Target, a ferredoxin from Candidatus Woesearchaeota archaeon (possibly one domain of the full protein): MAKKYKIVYNRTDCIGAGACATIYSQRWVMNSSDDRADLVGGKKVGSDPETWEVEFTEEELQSFLESAKVCPVEVIHIYELETGKKVC
Starting design, a 67-residue minibinder: SFNFYNVSDEDGEFEYSIKEMKKYVKKHKKYRIVFDKVITKSKGYPNYKKSVKNLMKIFVRIIEEQQ

The predicted pose of the binder on its target:
Amino acid sequence: MAKKYKIVYNRTDCIGAGACATIYSQRWVMNSSDDRADLVGGKKVGSDPETWEVEFTEEELQSFLESAKVCPVEVIHIYELETGKKVC
Amino acid sequence: SFNFYNVSDEDGEFEYSIKEMKKYVKKHKKYRIVFDKVITKSKGYPNYKKSVKNLMKIFVRIIEEQQ
């Protein structure tokens, strides 16, 4: 079985720079209503802060990791599901 | 070739890398527009320089992979 990971995304604090959507447009789409990124396939798990999660397999890890590394406000975090280990 | 984005956080070196990145993306409109937006919106945040250096590295790789 492929290794599984989870995104934890704080949408409230997104500043709308758009780098994540440029790097990984399949999963990050800028919302024109509030100029924040939407996480495709995500589930909302909290509202204060507005928090979204999605599970993904290791095939997407490099792309998600790169999209997280370009965020100056660090709103995108990645965890390994089996262990709970924080990847970023 | 020399990687202009592999610089210290010293203001002179960092600003030099920004200048070189703008030249690099001049013909790549999509990446130029996003890079300018990132510089404008990210300035003043604690991770500004680190995130911008990561962005430059990743954009250069992606652009070169398209060629």

Ferredoxins are small iron-sulfur proteins that carry electrons. The site on this one combined a loop (Ile15 to Gly18), a helical stretch with Ala19, Thr22 and Ile23, the acidic Asp35, and a second helix with Gln62, Glu66, Lys69 and Val70 that ran into the loop Cys71 to Glu74. The binder covered it with its second and third helices and the loop between them. In the second helix, Lys37 and Lys41 formed salt bridges with target Asp35, while Tyr31, Val34 and Val38 lay against Thr22 and Ala17. In the loop, Tyr45 touched Ile15 and Val73, and Asn47 reached Glu74. In the third helix, Ser51, Asn54, Leu55, Ile58, Phe59 and Arg61 ran along the target's two helices. Everything said here about structure and binding was computed; none of it was measured at the bench.

Trial 1 tested V34A on the starting design, which was the first running best. Val34, in the second helix, packed on target Thr22. Consider V34A: relative to the running best, the predicted affinity for the target was lowered, and the substitution was dropped. Ala34 still touched Thr22, Val38 newly reached Ala19, and Phe59 newly reached Ile23. No contact was lost, so the contacts do not explain the drop.

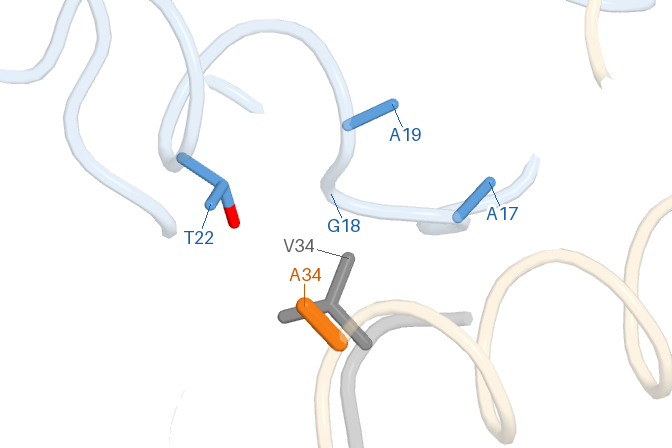
V34A beside target Ala17, Gly18, Ala19 and Thr22, with the old side chain in gray, the new one in orange and the target's residues in blue. These views use one predicted model apiece and draw its polar contacts as dashes; a bond that most other predictions lack is treated as absent in the text.

Trial 2 combined K37F and S51I. Lys37, in the second helix, had a salt bridge with target Asp35, an H-bond to the backbone of Gly16 and contact with Ala17. Ser51, in the third helix, sat against Val70 and Pro72. Carrying K37F and S51I, the modelled complex appeared far less stable than the running best, which stayed as it was. The model did not settle on a reliable placement, so there were no new contacts to read. Phenylalanine cannot pair with Asp35, which may have contributed, but the two substitutions were not separated.

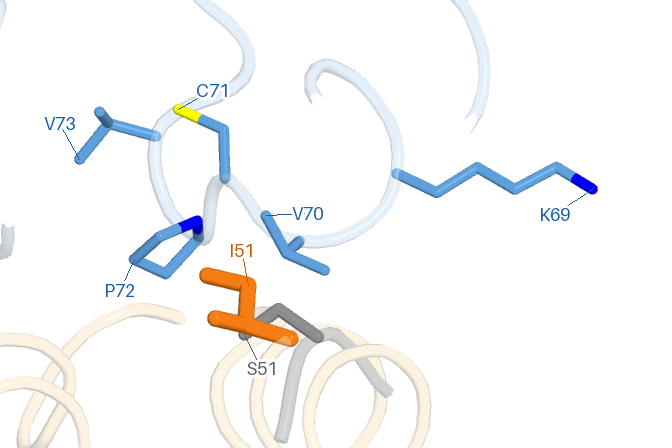
S51I laid onto the earlier design's pose, near target Lys69, Val70, Cys71, Pro72 and Val73.

Trial 3 combined N54D and L55S, neighbors in the third helix. Asn54 made an H-bond to the backbone of target Lys69 and packed on that residue; Leu55 packed on Val70. The thing to know about this pair is that it was predicted to weaken the interaction with the target greatly, so neither was kept. No trustworthy pose came out. A small polar serine is a poor match for Val70, which is one likely reason, though the share of each substitution is unknown.

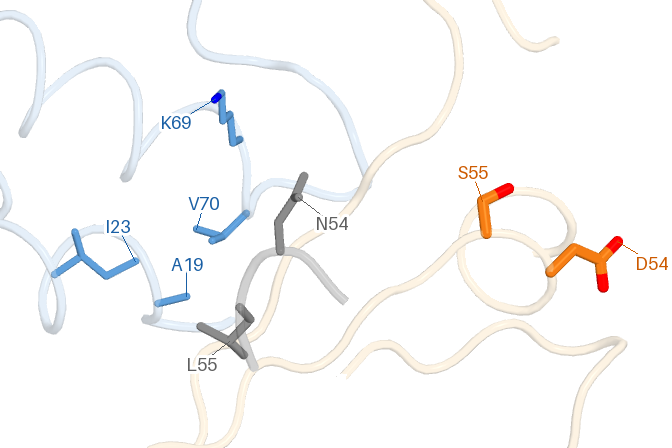
N54D and L55S laid onto the earlier design's pose, near target Ala19, Ile23, Lys69 and Val70.

Trial 4 combined N47H and S51V. Asn47, in the loop, packed on target Pro72 and Glu74 and made an H-bond to Glu74; Ser51 packed on Val70 and Pro72. Consider N47H and S51V together: relative to the running best, the predicted affinity was lowered by a wide margin, and the running best stood. Again the model gave no dependable pose. Valine is bulkier than serine and lacks its hydroxyl, which may suit the spot by Val70 and Pro72 poorly, but histidine at 47 could equally have been at fault.

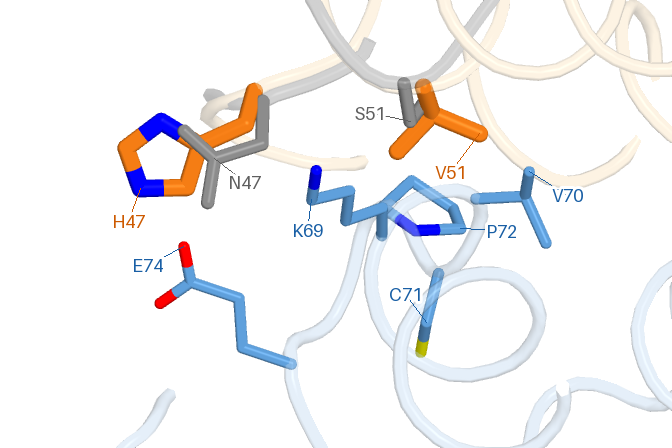
N47H and S51V laid onto the earlier design's pose, near target Lys69, Val70, Cys71, Pro72 and Glu74.

Trial 5 combined L55F and R61K, both in the third helix. Leu55 touched only target Val70, and Arg61 held a salt bridge with Glu66. Carrying L55F and R61K, the complex was predicted to be more stable than the running best, and this pair became the new one. Phe55 spread over Ala19, Thr22, Ile23 and Val70, while Lys61 made only marginal contact with Glu66. Ile62 gained Ile23, and Val38 exchanged Ala17 for Ala19; Tyr31 lost Thr22, and Lys41 lost its H-bond to the backbone of Ile15. The larger aromatic surface of Phe55 probably helped, although the pair was scored only as a pair.

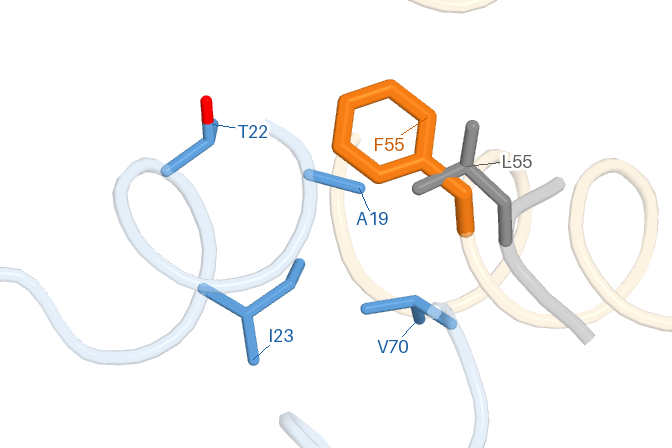
L55F near target Ala19, Thr22, Ile23 and Val70.

Trial 6 combined K41E and F55N. Lys41, in the second helix, had a salt bridge with target Asp35 and packed on Gly16 and Ala17; Phe55 covered Ala19, Thr22, Ile23 and Val70. The thing to know about K41E with F55N is that it was predicted to weaken the interaction with the target severely, and both were discarded. The model could not place the complex with confidence. Glutamate would put a negative charge near the negative Asp35, a likely handicap, but losing the aromatic ring at 55 may have mattered as much.

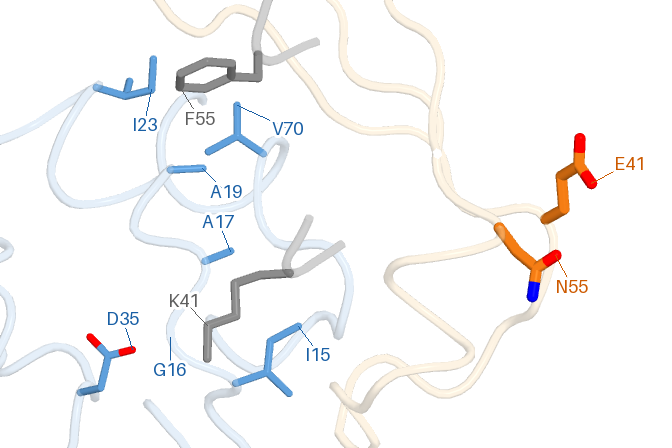
K41E and F55N laid onto the earlier design's pose, near target Ile15, Gly16, Ala17, Ala19, Ile23, Asp35 and Val70.

Trial 7 tested N47R alone. Asn47 still lay against target Pro72 and Glu74, with an H-bond to Glu74. Consider N47R: relative to the running best, the predicted affinity was raised, and Arg47 was carried forward. The arginine kept both packing contacts, formed a salt bridge with Glu74, and added H-bonds to the backbone of Lys69 and Cys71. Its positive charge opposite Glu74 is the likely reason.

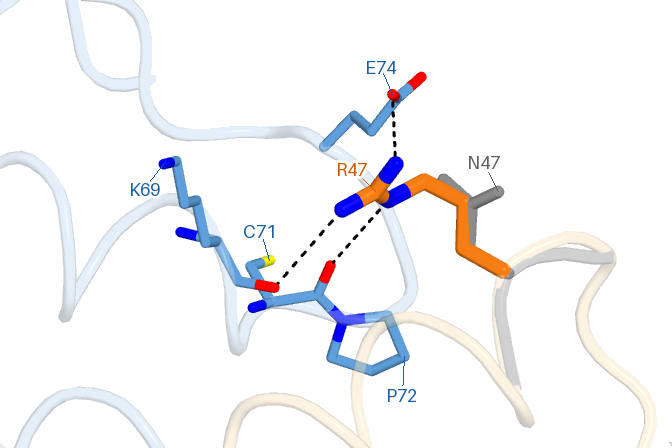
N47R near target Lys69, Cys71, Pro72 and Glu74.

Trial 8 combined I58V and I62V in the third helix. Ile58 packed on target Ile23 and Glu66, and Ile62 on Ile23. Carrying I58V and I62V, the modelled complex appeared less stable than the running best, so both isoleucines stayed. Val58 and Val62 touched the same target residues as before. Each valine is one carbon smaller, so the likely cost was a little apolar contact around Ile23, but the trial does not show which position paid it.

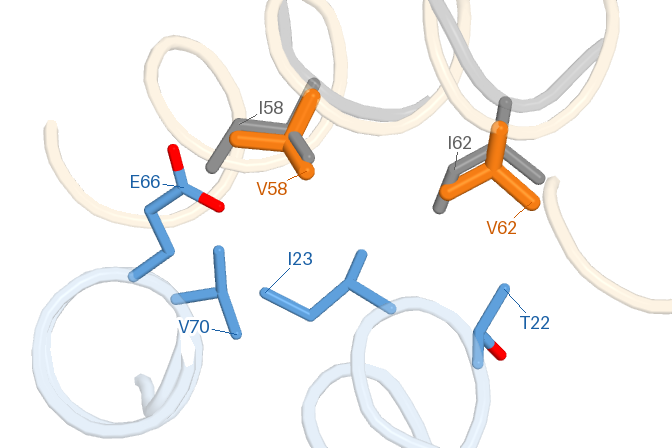
I58V and I62V near target Thr22, Ile23, Glu66 and Val70.

Trial 9 combined K41H and Y45I. Lys41 paired with target Asp35 and packed on Gly16 and Ala17; Tyr45, in the loop, packed on Ile15 and Val73. The thing to know about K41H with Y45I is that it was predicted to weaken the interaction with the target by a large margin, and the running best held. His41 touched Ile15, Gly16 and Ala17 but no longer paired with Asp35. Ile45 kept Val73, gained Pro72 and lost Ile15. Elsewhere Lys61 formed a salt bridge with Glu66, while Ser51 lost Val70 and Asn54 lost its packing on Lys69. The missing charge pair probably hurt, though the change at 45 cannot be ruled out.

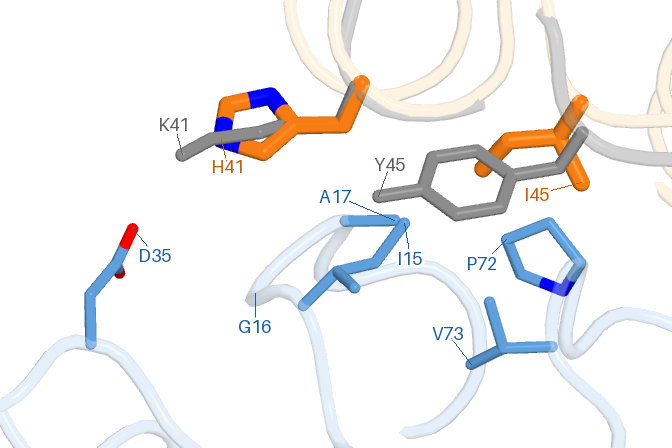
K41H and Y45I near target Ile15, Gly16, Ala17, Asp35, Pro72 and Val73.

Trial 10 tested I62R alone. Ile62 packed on target Ile23. Consider I62R: relative to the running best, the predicted affinity was lowered, and isoleucine was retained. Arg62 still packed on Ile23 and added both an H-bond to that residue's backbone and a salt bridge with Glu66, while Arg47 lost its H-bond to the backbone of Lys69. More polar contacts did not mean a better prediction here; a charged side chain may simply be a poorer partner for Ile23 than an apolar one.

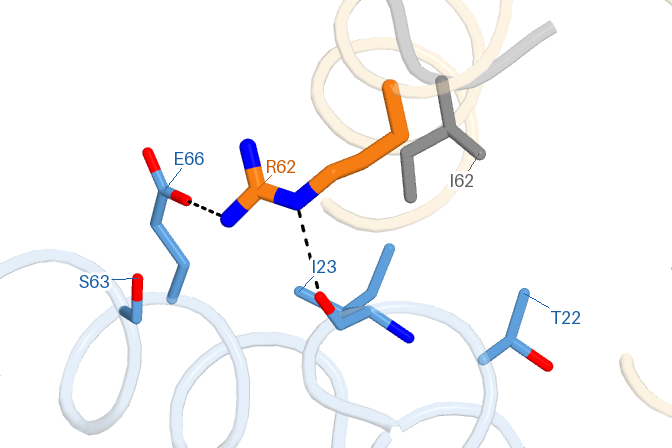
I62R near target Thr22, Ile23, Ser63 and Glu66.

Trial 11 combined K41A and Y45W. Lys41 held its salt bridge with target Asp35 and packed on Gly16 and Ala17; Tyr45 packed on Ile15 and Val73. Carrying K41A and Y45W, the complex was predicted to be less stable than the running best, and neither was adopted. Ala41 touched only Ala17, whereas Trp45 kept both of tyrosine's partners. The contacts point to the lost charge at 41, but the substitutions were never split.

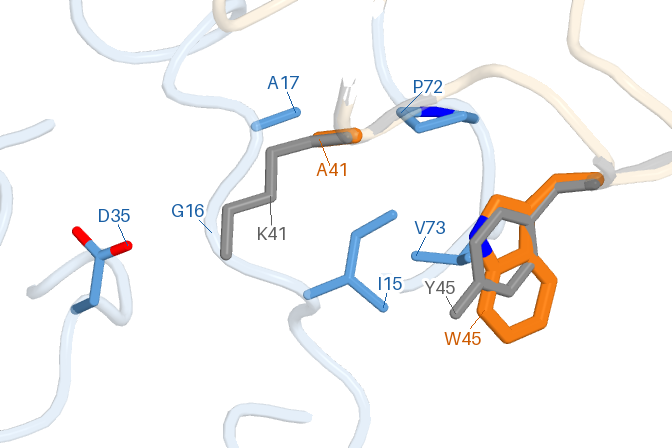
K41A and Y45W near target Ile15, Gly16, Ala17, Asp35, Pro72 and Val73.

Trial 12 combined S42A and R47H. Ser42, in the second helix, packed on target Pro72; Arg47 had its salt bridge with Glu74, H-bonds to the backbone of Lys69 and Cys71, and contact with Pro72. The thing to know about S42A with R47H is that it was predicted to weaken the interaction with the target greatly, so both were rejected. Ala42 kept Pro72, but His47 retained only packing on Glu74. Several contacts shifted elsewhere, and Asn54 lost its H-bond to the backbone of Lys69. The loss of arginine's polar contacts is the likelier reason, without being proven.

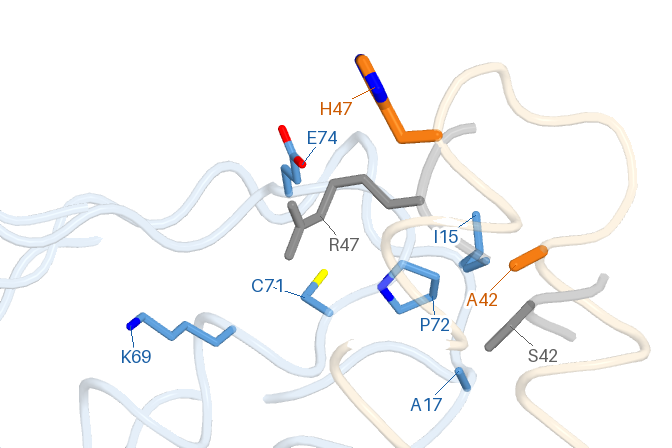
S42A and R47H near target Ile15, Ala17, Lys69, Cys71, Pro72 and Glu74.

Trial 13 combined S51L and I62W. Ser51 packed on target Val70 and Pro72, and Ile62 on Ile23. Consider S51L with I62W: relative to the running best, the predicted affinity was lowered by a wide margin, and the running best was unchanged. The binder moved on the target. Leu51 made only slight contact with Pro72, Trp62 still met Ile23, and Arg47 lost its H-bond to the backbone of Lys69. Both new side chains are much larger, so crowding may have forced the shift; which one was responsible is unclear.

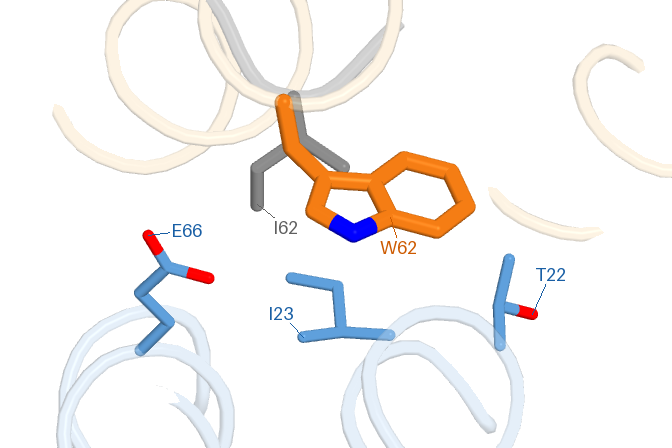
I62W near target Thr22, Ile23 and Glu66, with the old binder laid onto the new pose.

Trial 14 tested Y45D alone. Tyr45 packed on target Ile15 and Val73. Carrying Y45D, the modelled complex appeared far less stable than the running best, and tyrosine stayed. The model offered no pose worth reading for contacts. A small, charged aspartate cannot replace a large aromatic ring against two apolar residues, which is the probable reason.

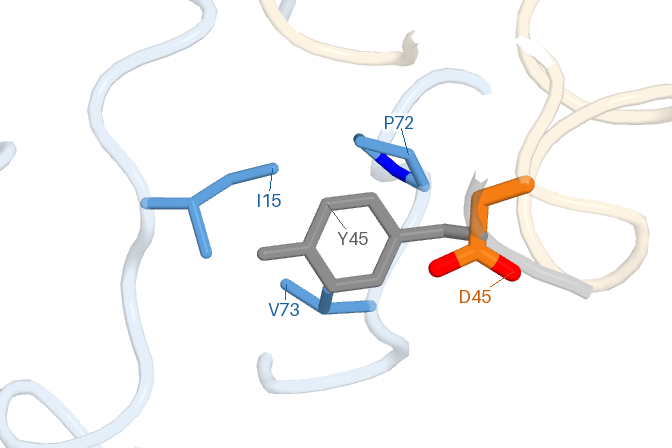
Y45D laid onto the earlier design's pose, near target Ile15, Pro72 and Val73.

Trial 15 combined Y45F and I58M. Tyr45 packed on target Ile15 and Val73, and Ile58 on Ile23 and Glu66. The thing to know about Y45F with I58M is that it was predicted to leave the interaction with the target about as it was, and the pair was not carried forward. Phe45 and Met58 kept all of those contacts. Phenylalanine preserves the aromatic ring and methionine is still apolar, which fits the small net effect.

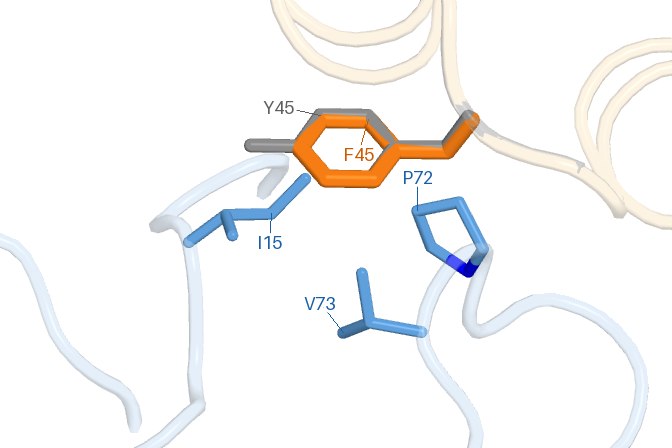
Y45F near target Ile15, Pro72 and Val73.

Trial 16 tested N54P alone. Asn54, within the third helix, packed on target Lys69 and made an H-bond to its backbone. Consider N54P: relative to the running best, the predicted affinity was lowered drastically, and asparagine was kept. No firm pose emerged. Proline's side chain cannot make that H-bond, and proline also tends to disrupt a helix, so the result is unsurprising.

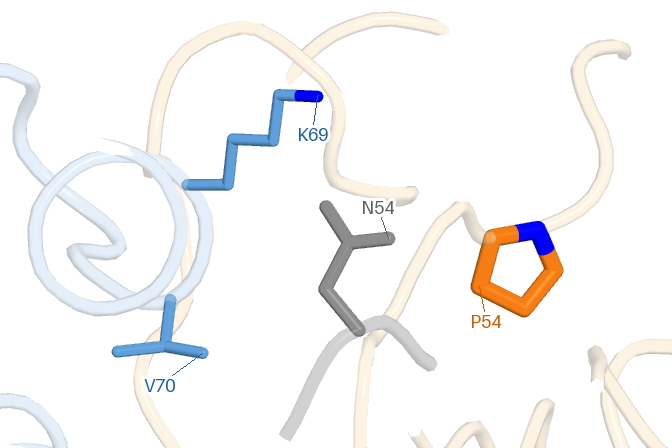
N54P laid onto the earlier design's pose, near target Lys69 and Val70.

Trial 17 tested V38I alone. Val38, in the second helix, packed on target Ala19. Carrying V38I, the complex was predicted to be about as stable as the running best, which kept its valine. Ile38 packed on Ala19 just as valine had. The extra carbon apparently brought no useful new contact.

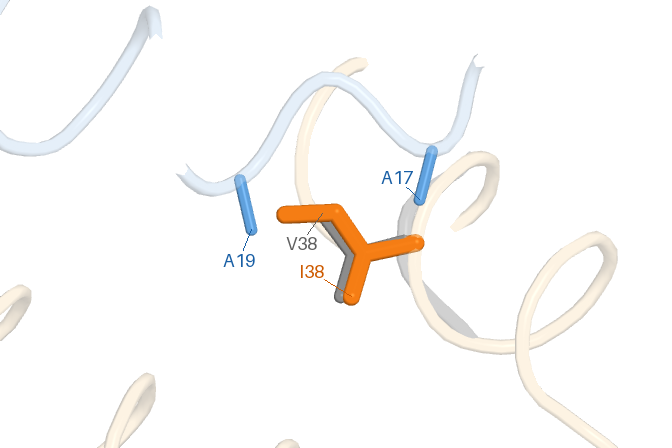
V38I near target Ala17 and Ala19.

Trial 18 combined K41L and F55Y. Lys41 paired with target Asp35 and packed on Gly16 and Ala17; Phe55 covered Ala19, Thr22, Ile23 and Val70. The thing to know about K41L with F55Y is that it was predicted to weaken the interaction with the target severely, and neither was kept. Leu41 touched only Ala17, and Tyr55 lost Ile23. Lys37 gained an H-bond to the backbone of Gly16 and Lys61 a salt bridge with Glu66, evidently without making up the difference. The lost charge pair with Asp35 is one likely cause, the added hydroxyl at 55 another.

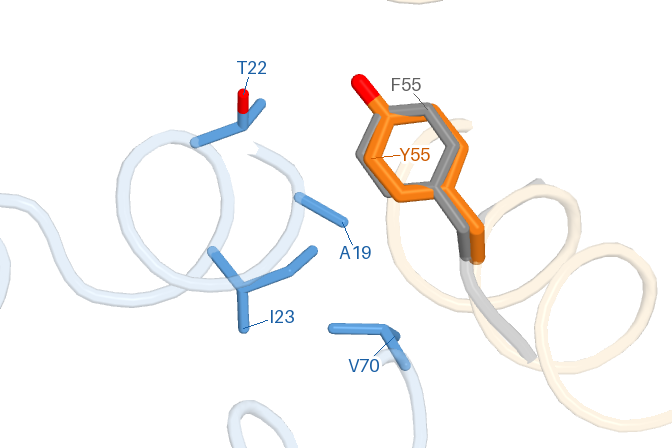
F55Y near target Ala19, Thr22, Ile23 and Val70.

Trial 19 combined V34A and K61R. Val34 packed on target Thr22, while Lys61 had no steady contact with the target. Consider V34A with K61R: relative to the running best, the predicted affinity was raised, and the pair became the new running best. Ala34 now only grazed Thr22, and Arg47 lost its H-bond to the backbone of Lys69, but Arg61 regained the salt bridge with Glu66. That charge pair is the likelier gain, since V34A alone had scored worse in the starting design; the two were not separated in this background.

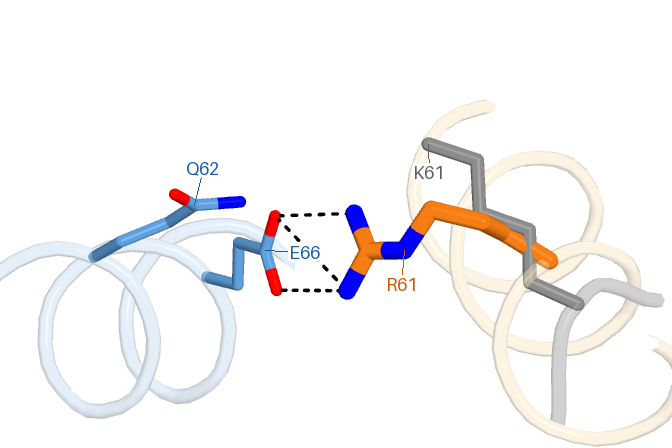
K61R near target Gln62 and Glu66.

The design from trial 19 was the overall best, predicted to bind far more strongly than the starting design. It differed from the start by V34A, N47R and L55F, with arginine back at 61.

Final design: SFNFYNVSDEDGEFEYSIKEMKKYVKKHKKYRIAFDKVITKSKGYPRYKKSVKNFMKIFVRIIEEQQ

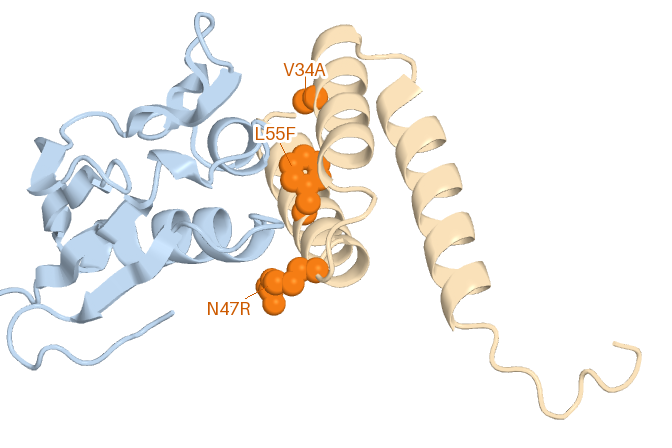
The whole final complex, with the target in pale blue, the binder in pale orange and the side chains that differ from the start as orange spheres.

What this target wants, as far as the predictions go, is an apolar center framed by matched charges. At the center, they favor phenylalanine at binder 55, against target Ala19, Thr22, Ile23 and Val70; serine, asparagine and tyrosine there all appeared in failing pairs. Isoleucine is favored at 62, where arginine alone scored worse, and valine and tryptophan did so in pairs. Position 58 wants an apolar side chain, and methionine seemed tolerated. An aromatic ring suits 45, against Ile15 and Val73: phenylalanine appeared acceptable, while aspartate was strongly disfavored. Val38 and isoleucine were interchangeable.

Around that center, the predictions favor positive charge facing the target's acids: arginine at 47 for Glu74, the best-isolated gain, lysine at 41 for Asp35, and probably arginine at 61 for Glu66. Every replacement of Lys41 came in a losing pair, so its importance is likely but not isolated. Lys37 also faces Asp35 and was tested only once, in a pair. Asn54 is worth keeping for its H-bond to the backbone of Lys69, and proline there should be avoided. Ser51 is best left small, since isoleucine, valine and leucine all came in losing pairs. Alanine at 34 depends on context, having scored worse alone and better alongside K61R. The broader caution is that an added H-bond or salt bridge is no guarantee: I62R gained both and was still predicted to bind less well.